Minibinder design against a Chthoniobacterales DnaJ domain-containing protein

The target is a DnaJ domain-containing protein from a Chthoniobacterales bacterium. The binding site spans several helices and an adjoining loop, and mixes aromatic and aliphatic side chains with charged ones. All structures and binding effects here are computed, and none has been measured.

Target sequence: MTDYFVLLDQPRSPWLDPENLKQVFHQKTLRDHPDAQAHDSSQAIAEANFADVNEAYRVLRDPKRRLHHLLTLEKQTPSSATAEIPREIEELFSVVAALTRKSDEVIQRRALATTALGRSLMKGAIAEVEADVRQALARLSKLHSEALTQLQEARESWTAAKLHALYLQFSYLTRWMSQLEEKRLQLNV

Starting binder sequence: MREEIKSLIAQASEVADKAEPFDKDIYQRDVRIARRLLESGEKSLEDVLTLAKINLADTLRSLANQ

The two are predicted to dock like this:
């Protein structure tokens, strides 16, 4: 298994400095770029190295994928034991579902509005749902930031259980943020 | 609607049981949550279906790629 932390000169840590990671990535891509390689036989090696560096950056810049890779390298794969999801995140299950349904309903009603009064009323209805979606996204963003802070606090000392709990938090948060962001874009069409 | 939810859960459960450890953990959690919500009756079937589609999407996408 390729160790992406080694490939990008990073500490094997749950938290990485984003600016340092980006700087090393750019330096590595300039050095390993196929056009920078001398000759034909080394070009295939350079292309493979370039692809590996790009994948390493995509993994390590993403807290969820970084934790997955880190825990895999540490041979700390999840057991069947149940890790708890924070109550604030658990409460958002219903909020995300309700807002998804409200969004779909007003989007459908907008598509069917044929009168000037109907279109005018739909502007208000769309704006109201969009505001609720933005508020839910703000709650999710706050929880995501809090999880990033916990990740940073774990940089000096971590346990597999703690990192697995954070992995689950990032997994649910990014899923729901992606869902609601898609709805927000649909509402603005 | 109850039958559609049961079908989604059954499909996701099959994929979850065969998944790699990290995917298996979260997919099995998603299946357990969906099953509990369906059986509890605490939420409308519309909400349970919406939650199932959101939470089981990655699992079901994996099945479609087989």
């Amino acid at each position: 298994m390729t160790d992406y932390f080694v490939l990008l000169d990073q500490p094997r840590s749950p938290w990485l400095d984003p600016e340092n990671l980006k700087q090393v990535f750019h330096q590595k891509t300039l050095r390993d770029h196929p056009d920078a390689q001398a000759h034909d036989s080394s070009q295939a090696i350079a292309e493979a190295n370039f692809a590996d560096v790009n994948e390493a950056y995509r993994v390590l810049r993403d807290p969820k994928r970084r934790l997955h890779h880190l825990l895999t390298l540490e041979k700390q794969t999840p057991s069947s034991a149940t890790a708890e999801i924070p109550r604030e995140i658990e409460e958002l299950f219903s909020v995300v579902a309700a807002l998804t349904r409200k969004s779909d309903e007003v989007i459908q009603r907008r598509a069917l509005a044929t009168t000037a009064l109907g279109r005018s009323l739909m502007k208000g209805a769309i704006a109201e749902v969009e505001a609720d979606v933005r508020q839910a996204l703000a709650r999710l963003s706050k929880l995501h930031s809090e999880a990033l802070t916990q990740l940073q606090e774990a940089r000096e000392s971590w346990t597999a259980a703690k990192l697995h709990a954070l992995y689950l938090q990032f997994s649910y948060l990014t899923r729901w943020m992606s869902q609601l962001e898609e709805k927000r874009l649909q509402l603005n069409v | 609607m109850r039958e559609e939810i049961k079908s989604l859960i059954a499909q996701a459960s099959e994929v979850a049981d065969k998944a790699e450890p990290f995917d298996k953990d979260i997919y099995q959690r998603d299946v357990r949550i969906a099953r509990r919500l369906l059986e509890s009756g605490e939420k409308s079937l519309e909400d349970v279906l919406t939650l199932a589609k959101i939470n089981l999407a990655d699992t079901l996408r994996s099945l479609a790629n087989q």

The 66-residue binder meets the target mainly through its second and third helices. On helix 2, Phe22 sits among target His68, Leu71, Thr77, Pro78 and Tyr167, and Ile26 lies against target Leu168 and Tyr172. Helix 3 faces target Phe93, Ala97, Arg101 and Arg175. Each variant is made from, and compared with, the working design, meaning the best design up to that point.

R29Q+I33L+I54T underperforms the starting design in silico. Binder Gln29 keeps the arginine's hydrogen bond to the target Ala83 backbone, and Leu33 still meets target Phe93. The smaller Thr54 touches target Ala97 in place of Gln179, while binder Thr50 loses target Thr100. Looser packing along helix 3 may be the cost, though the changes cannot be separated.

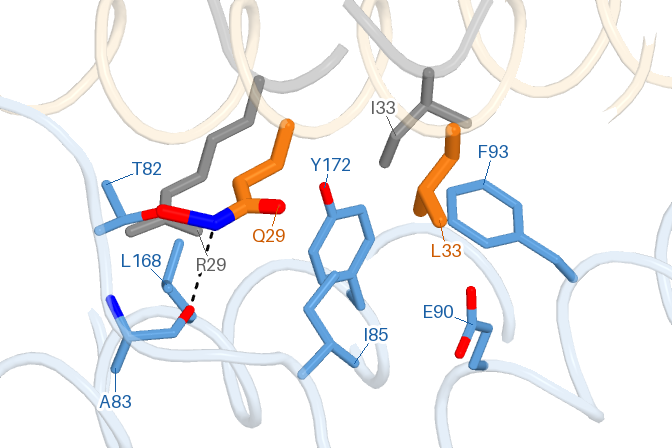
R29Q and I33L, with old side chains in gray, new ones in orange and target residues, including Thr82, Ala83, Glu90 and Phe93, in blue. These views use one predicted model apiece and draw its polar contacts as dashes; some don't hold up in repeat predictions, and the text doesn't count them.

D25I is expected to enhance affinity and enters the working design. On helix 2, Asp25 forms a hydrogen bond with target His164, whereas isoleucine rests against Pro78 in the target loop. Binder Ile54 also gains contact with target Phe93 and Ala97, although Ile33 loses Phe93. Nonpolar contact with the proline ring appears to be worth more here than the polar bond.

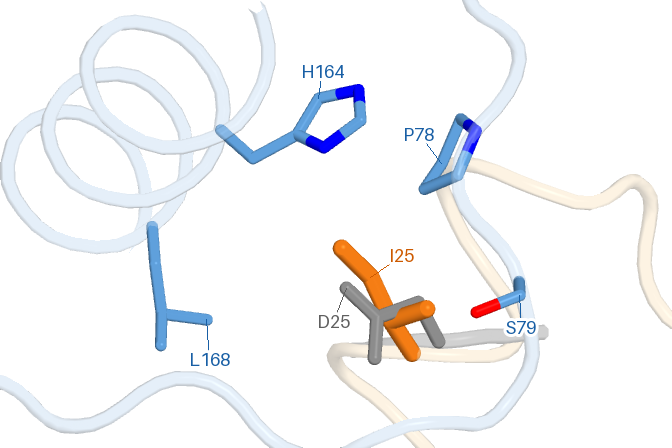
D25I beside target Pro78, Ser79, His164 and Leu168.

With E20M+L51M+D58L, predicted binding is essentially unchanged, and the changes are not kept. Binder loop position 20 has little contact as either residue. On helix 3, Met51 retains target Phe93 but loses Ala97, and Leu58 replaces a salt bridge to target Arg175 with simple packing. That salt bridge may be dispensable, unless another change offsets its loss.

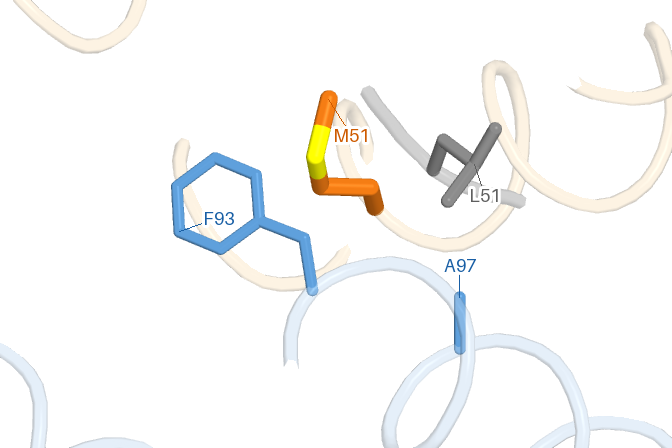
L51M with target Phe93 and Ala97.

P21K reduces predicted binding. Pro21, at the start of binder helix 2, nestles against target Thr77 and Pro78, which lysine only grazes. Binder Ile26 also loses target Ser171. The compact, rigid ring probably fits this loop better than a flexible, charged chain.

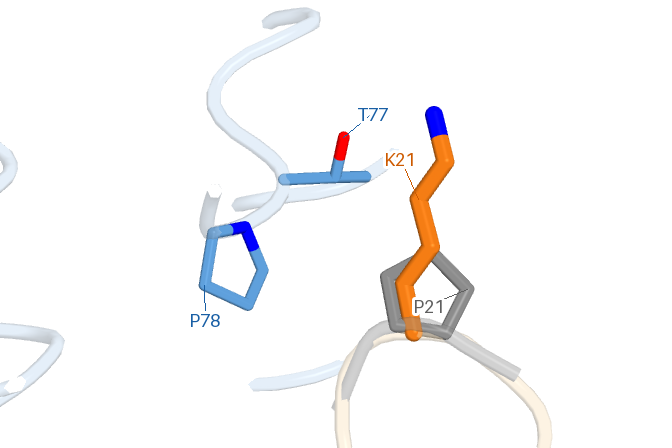
P21K next to target Thr77 and Pro78.

F22H+D23E+I54Y underperforms in silico. Binder His22 gains a hydrogen bond to target His68 but gives up Leu71, and position 23 stays at the fringe of target Tyr167. Binder Tyr54 hydrogen-bonds to target Asp104 and Lys183 while abandoning the isoleucine's contacts with Phe93, Val96 and Ala97. The new polar bonds seem not to repay the lost hydrophobic packing.

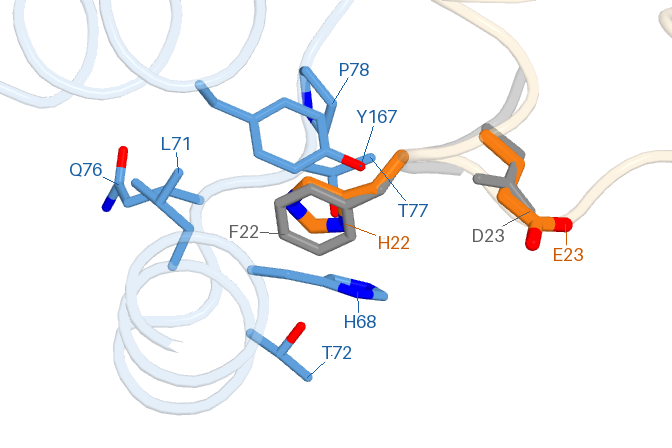
F22H and D23E near target His68, Leu71, Pro78 and Tyr167.

F22W+N55Y is expected to reduce affinity sharply. Binder Trp22 keeps the phenylalanine's partners and also reaches target Gln76, Thr77 and His164, while neighboring Pro21 loses Thr77. On helix 3, Tyr55 meets target Phe93 and Arg175 much as asparagine does. The contacts do not explain so large a drop, though either larger ring might crowd the interface.

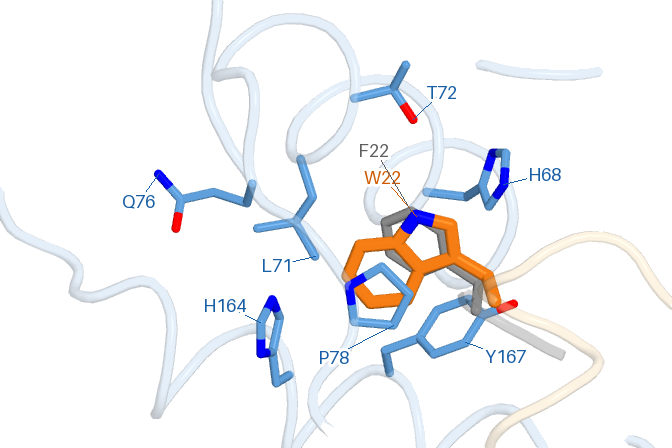
F22W among target His68, Leu71, Gln76, Pro78, His164 and Tyr167.

R36N leaves predicted binding about the same and is not adopted. Arg36 on binder helix 2 only brushes target Glu90, and asparagine finds no lasting partner, so the position seems to contribute little in this design.

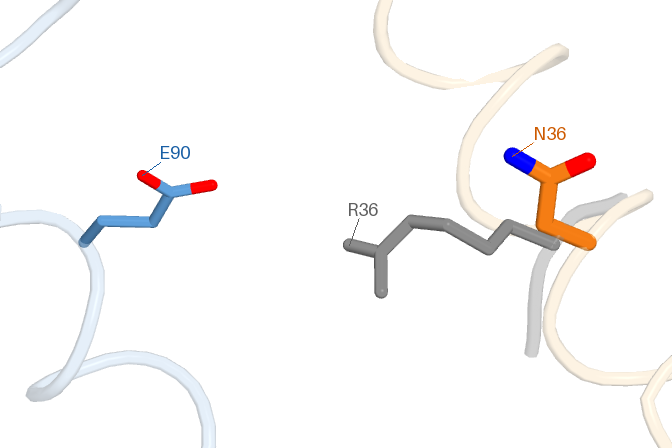
R36N and target Glu90.

I33V+D47R also performs on a par with the working design in silico and is set aside. Shortening binder Ile33 removes a marginal contact with target Phe93. Reversing the charge at position 47 on helix 3 breaks a salt bridge to target Arg101, which suggests that this pair adds little, as is common for salt bridges exposed to water.

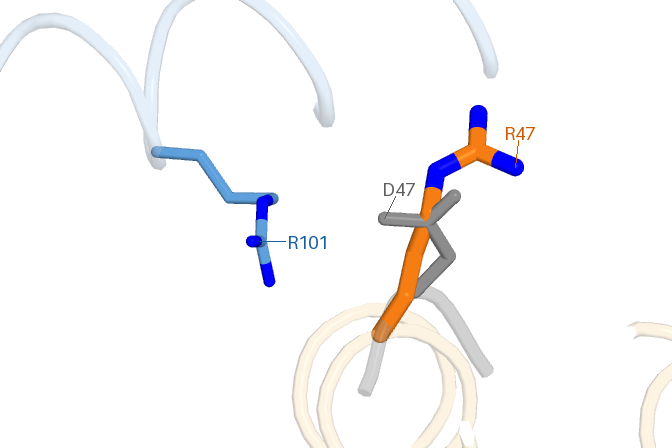
D47R and target Arg101.

Predicted binding is greatly reduced by P21V+F22Q+D47W. Binder Val21 and Gln22 both lose target Pro78, and Gln22 also stops packing against Tyr167, though it hydrogen-bonds to the target Gln76 backbone. Binder Trp47 trades the salt bridge for contact with target Ser94, Ala97 and Arg101. Removal of the rings at 21 and 22 is a plausible cause, but no change is isolated.

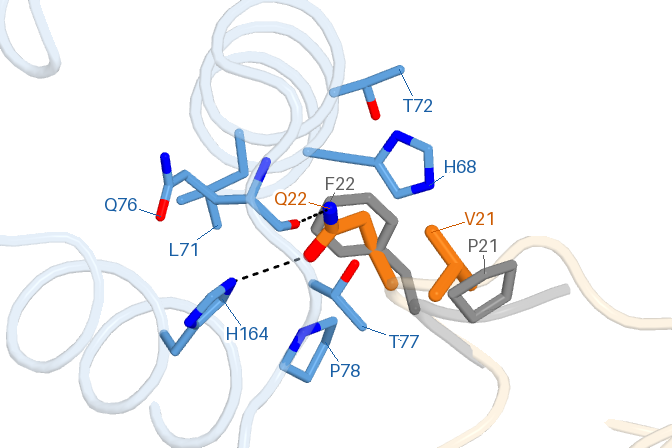
F22Q and P21V near target His68, Leu71, Gln76, Thr77 and Pro78.

I26V+D58N outperforms the working design in silico, and both changes join D25I. Binder Ile26 touches target Tyr167 and Ser171; valine keeps these, adds Leu168 and Tyr172, and bonds to Tyr172 through its backbone. Binder Asn58 stays against target Arg175 without the salt bridge, and Ile33 regains target Phe93. The smaller valine may let helix 2 settle more snugly, although the gain belongs to the pair.

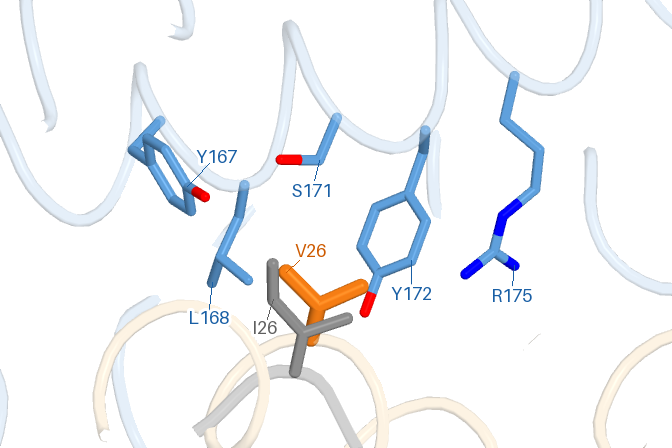
I26V with target Tyr167, Leu168, Ser171 and Tyr172.

Predicted binding is improved by R29T+D30P+E46D, which is carried forward. Binder Arg29 reaches target Ala83, Ile85, Glu90 and Tyr172, whereas threonine keeps only Tyr172. Binder Pro30 gives up the aspartate's salt bridge to target Arg175 and lies against Phe93. On helix 3, Asp46 turns a packing contact with target Arg101 into a salt bridge, and Thr50 gains a hydrogen bond to the same arginine. Proline usually strains a helix, so the nonpolar contact and the firmer hold on Arg101 may together outweigh that cost.

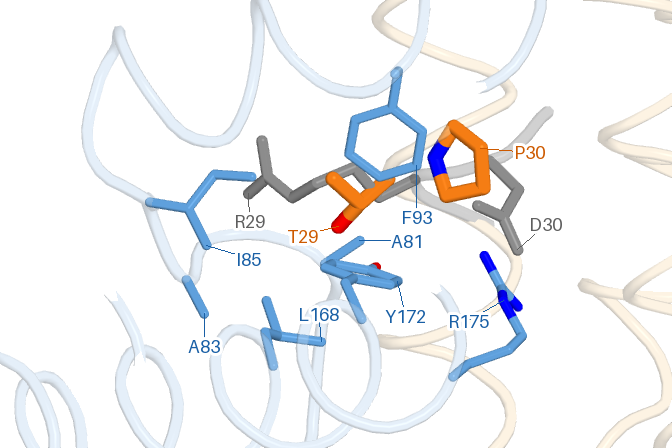
R29T and D30P with target Ala83, Ile85, Phe93, Tyr172 and Arg175.

L37R+I54V+N55Q is expected to reduce affinity. Binder Arg37 hydrogen-bonds to target Ser94 and the Glu90 backbone, where leucine hardly makes contact, and Gln55 engages target Phe93. However, Val54 loses the isoleucine's fit against target Ala97 and Thr100, and binder Thr29 leaves target Tyr172. Lost packing again seems to outweigh added hydrogen bonds.

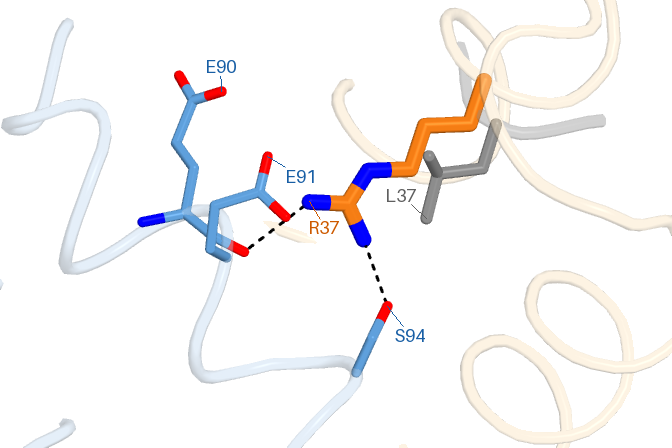
L37R near target Glu90, Glu91 and Ser94.

I25N+T29V+L51F underperforms in silico. Binder Asn25 loses target Pro78, as does Pro21. Binder Val29 extends its contacts to target Ile85 and Phe93, while Phe51 keeps Phe93 but shifts from Ala97 to Ser94. Uncovering Pro78 would fit the earlier D25I result, though the bulkier residue at 51 may also contribute.

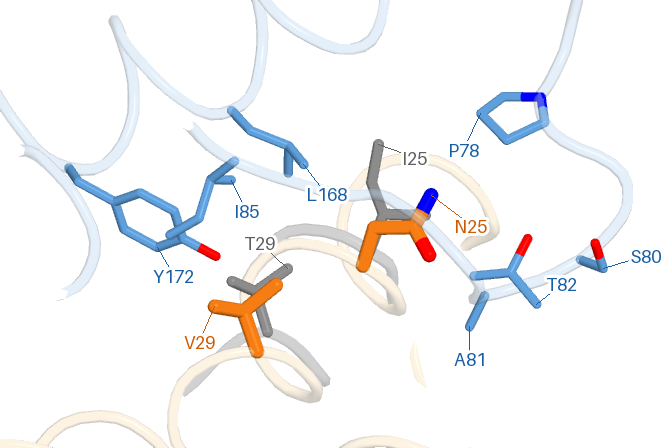
I25N and T29V with target Pro78, Ala81, Ile85, Leu168 and Tyr172.

Q28R+L37E+D47R makes no appreciable difference to predicted binding, so the working design stands. Binder position 28 exchanges contact with target Ala81 for a hydrogen bond to the Ser80 backbone. Positions 37 and 47 only skim the target before and after, which may be why they accept new charges.

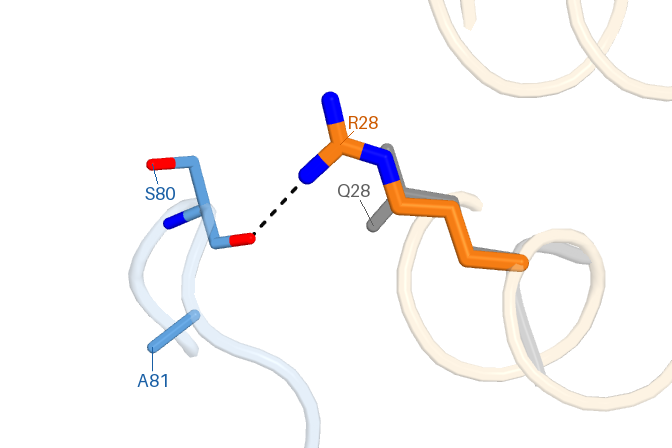
Q28R beside target Ser80 and Ala81.

With T50F+N58E, predicted binding is reduced. On helix 3, Phe50 still touches target Arg101 but lacks the threonine's hydrogen bond to it and its contact with Ala97. Binder Glu58 gains a salt bridge to target Arg175 and loses the hydrogen bond to Gln179. Binder Leu51 and Ile54 lose target Phe93 and Thr100, respectively, suggesting that the helix sits less well.

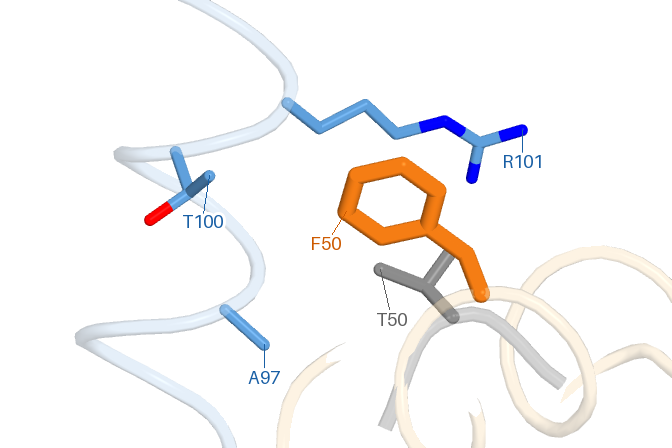
T50F with target Ala97, Thr100 and Arg101.

L51G underperforms by a wide margin in silico. Binder Leu51 covers target Phe93 and Ala97, whereas glycine has no side chain and scarcely reaches Ala97. Binder Asp46 and Thr50 also lose their bonds to target Arg101. This single change suggests that the leucine anchors helix 3, and glycine may destabilize the helix itself as well.

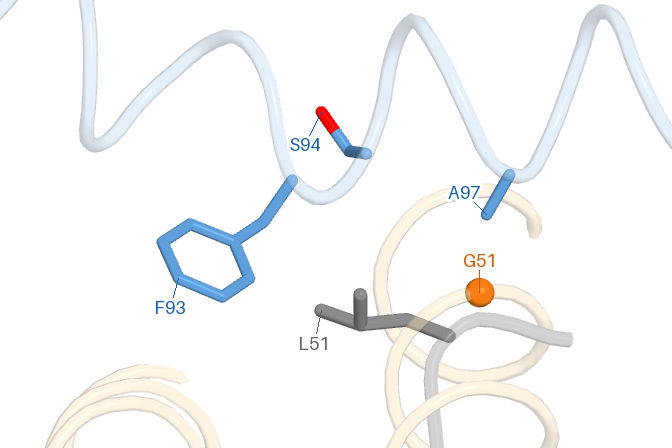
L51G opposite target Phe93, Ser94 and Ala97.

F22L+T29D+R32N is expected to reduce affinity substantially. Binder Leu22 no longer reaches target Thr77 or Tyr167. Binder Asp29 hydrogen-bonds to target Tyr172 instead of packing against it, Val26 loses that tyrosine, and Asn32 drops the arginine's salt bridge to target Glu90. Any of these losses along helix 2 could contribute.

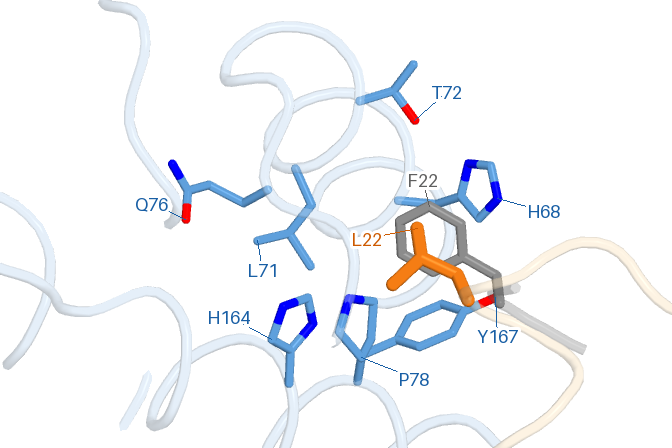
F22L among target His68, Leu71, Pro78 and Tyr167.

The best design overall carries D25I+I26V+R29T+D30P+E46D+D58N. It far outperforms the starting design in silico, and its interface is predicted with confidence.

Final binder sequence: MREEIKSLIAQASEVADKAEPFDKIVYQTPVRIARRLLESGEKSLDDVLTLAKINLANTLRSLANQ

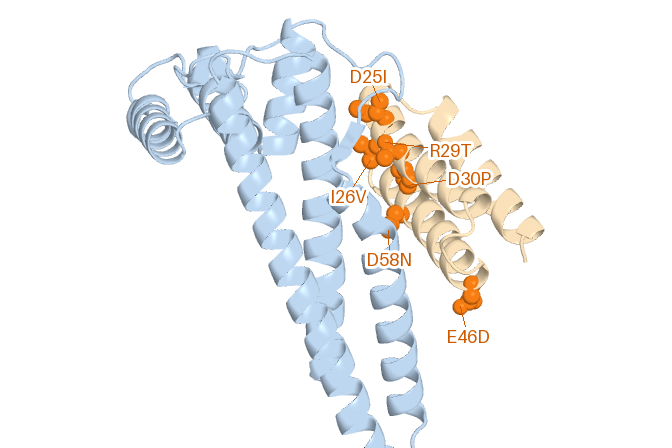
The whole final complex, with the target in pale blue, the binder in pale orange and side chains that differ from the start as orange spheres.

The predictions favor a binder that covers two largely nonpolar regions of this target with closely fitting side chains. The first, around target Pro78, Tyr167 and Tyr172, is best served by binder Pro21, Phe22, a hydrophobic residue such as isoleucine at 25, and the compact Val26. Every variant replacing Phe22 fares worse, although each also carries other changes. The second, around target Phe93, Ala97 and Thr100, takes binder Leu51 and Ile54, supported by Pro30 and Ile33.

Around these regions, the predictions favor short polar side chains: binder Thr29 against target Tyr172, Asp46 and Thr50 at target Arg101, and Asn58 at target Arg175 and Gln179. The evidence for these, as for Val26, Pro30 and Ile54, comes from combined changes. Binder positions 20, 28, 36, 37 and 47 appear more tolerant. The changes to avoid, on these predictions, are lysine at 21, a polar or differently sized residue at 22 or 54, added bulk at 50, loss of the side chain at 51, and in general any new hydrogen bond or salt bridge that comes at the expense of hydrophobic packing.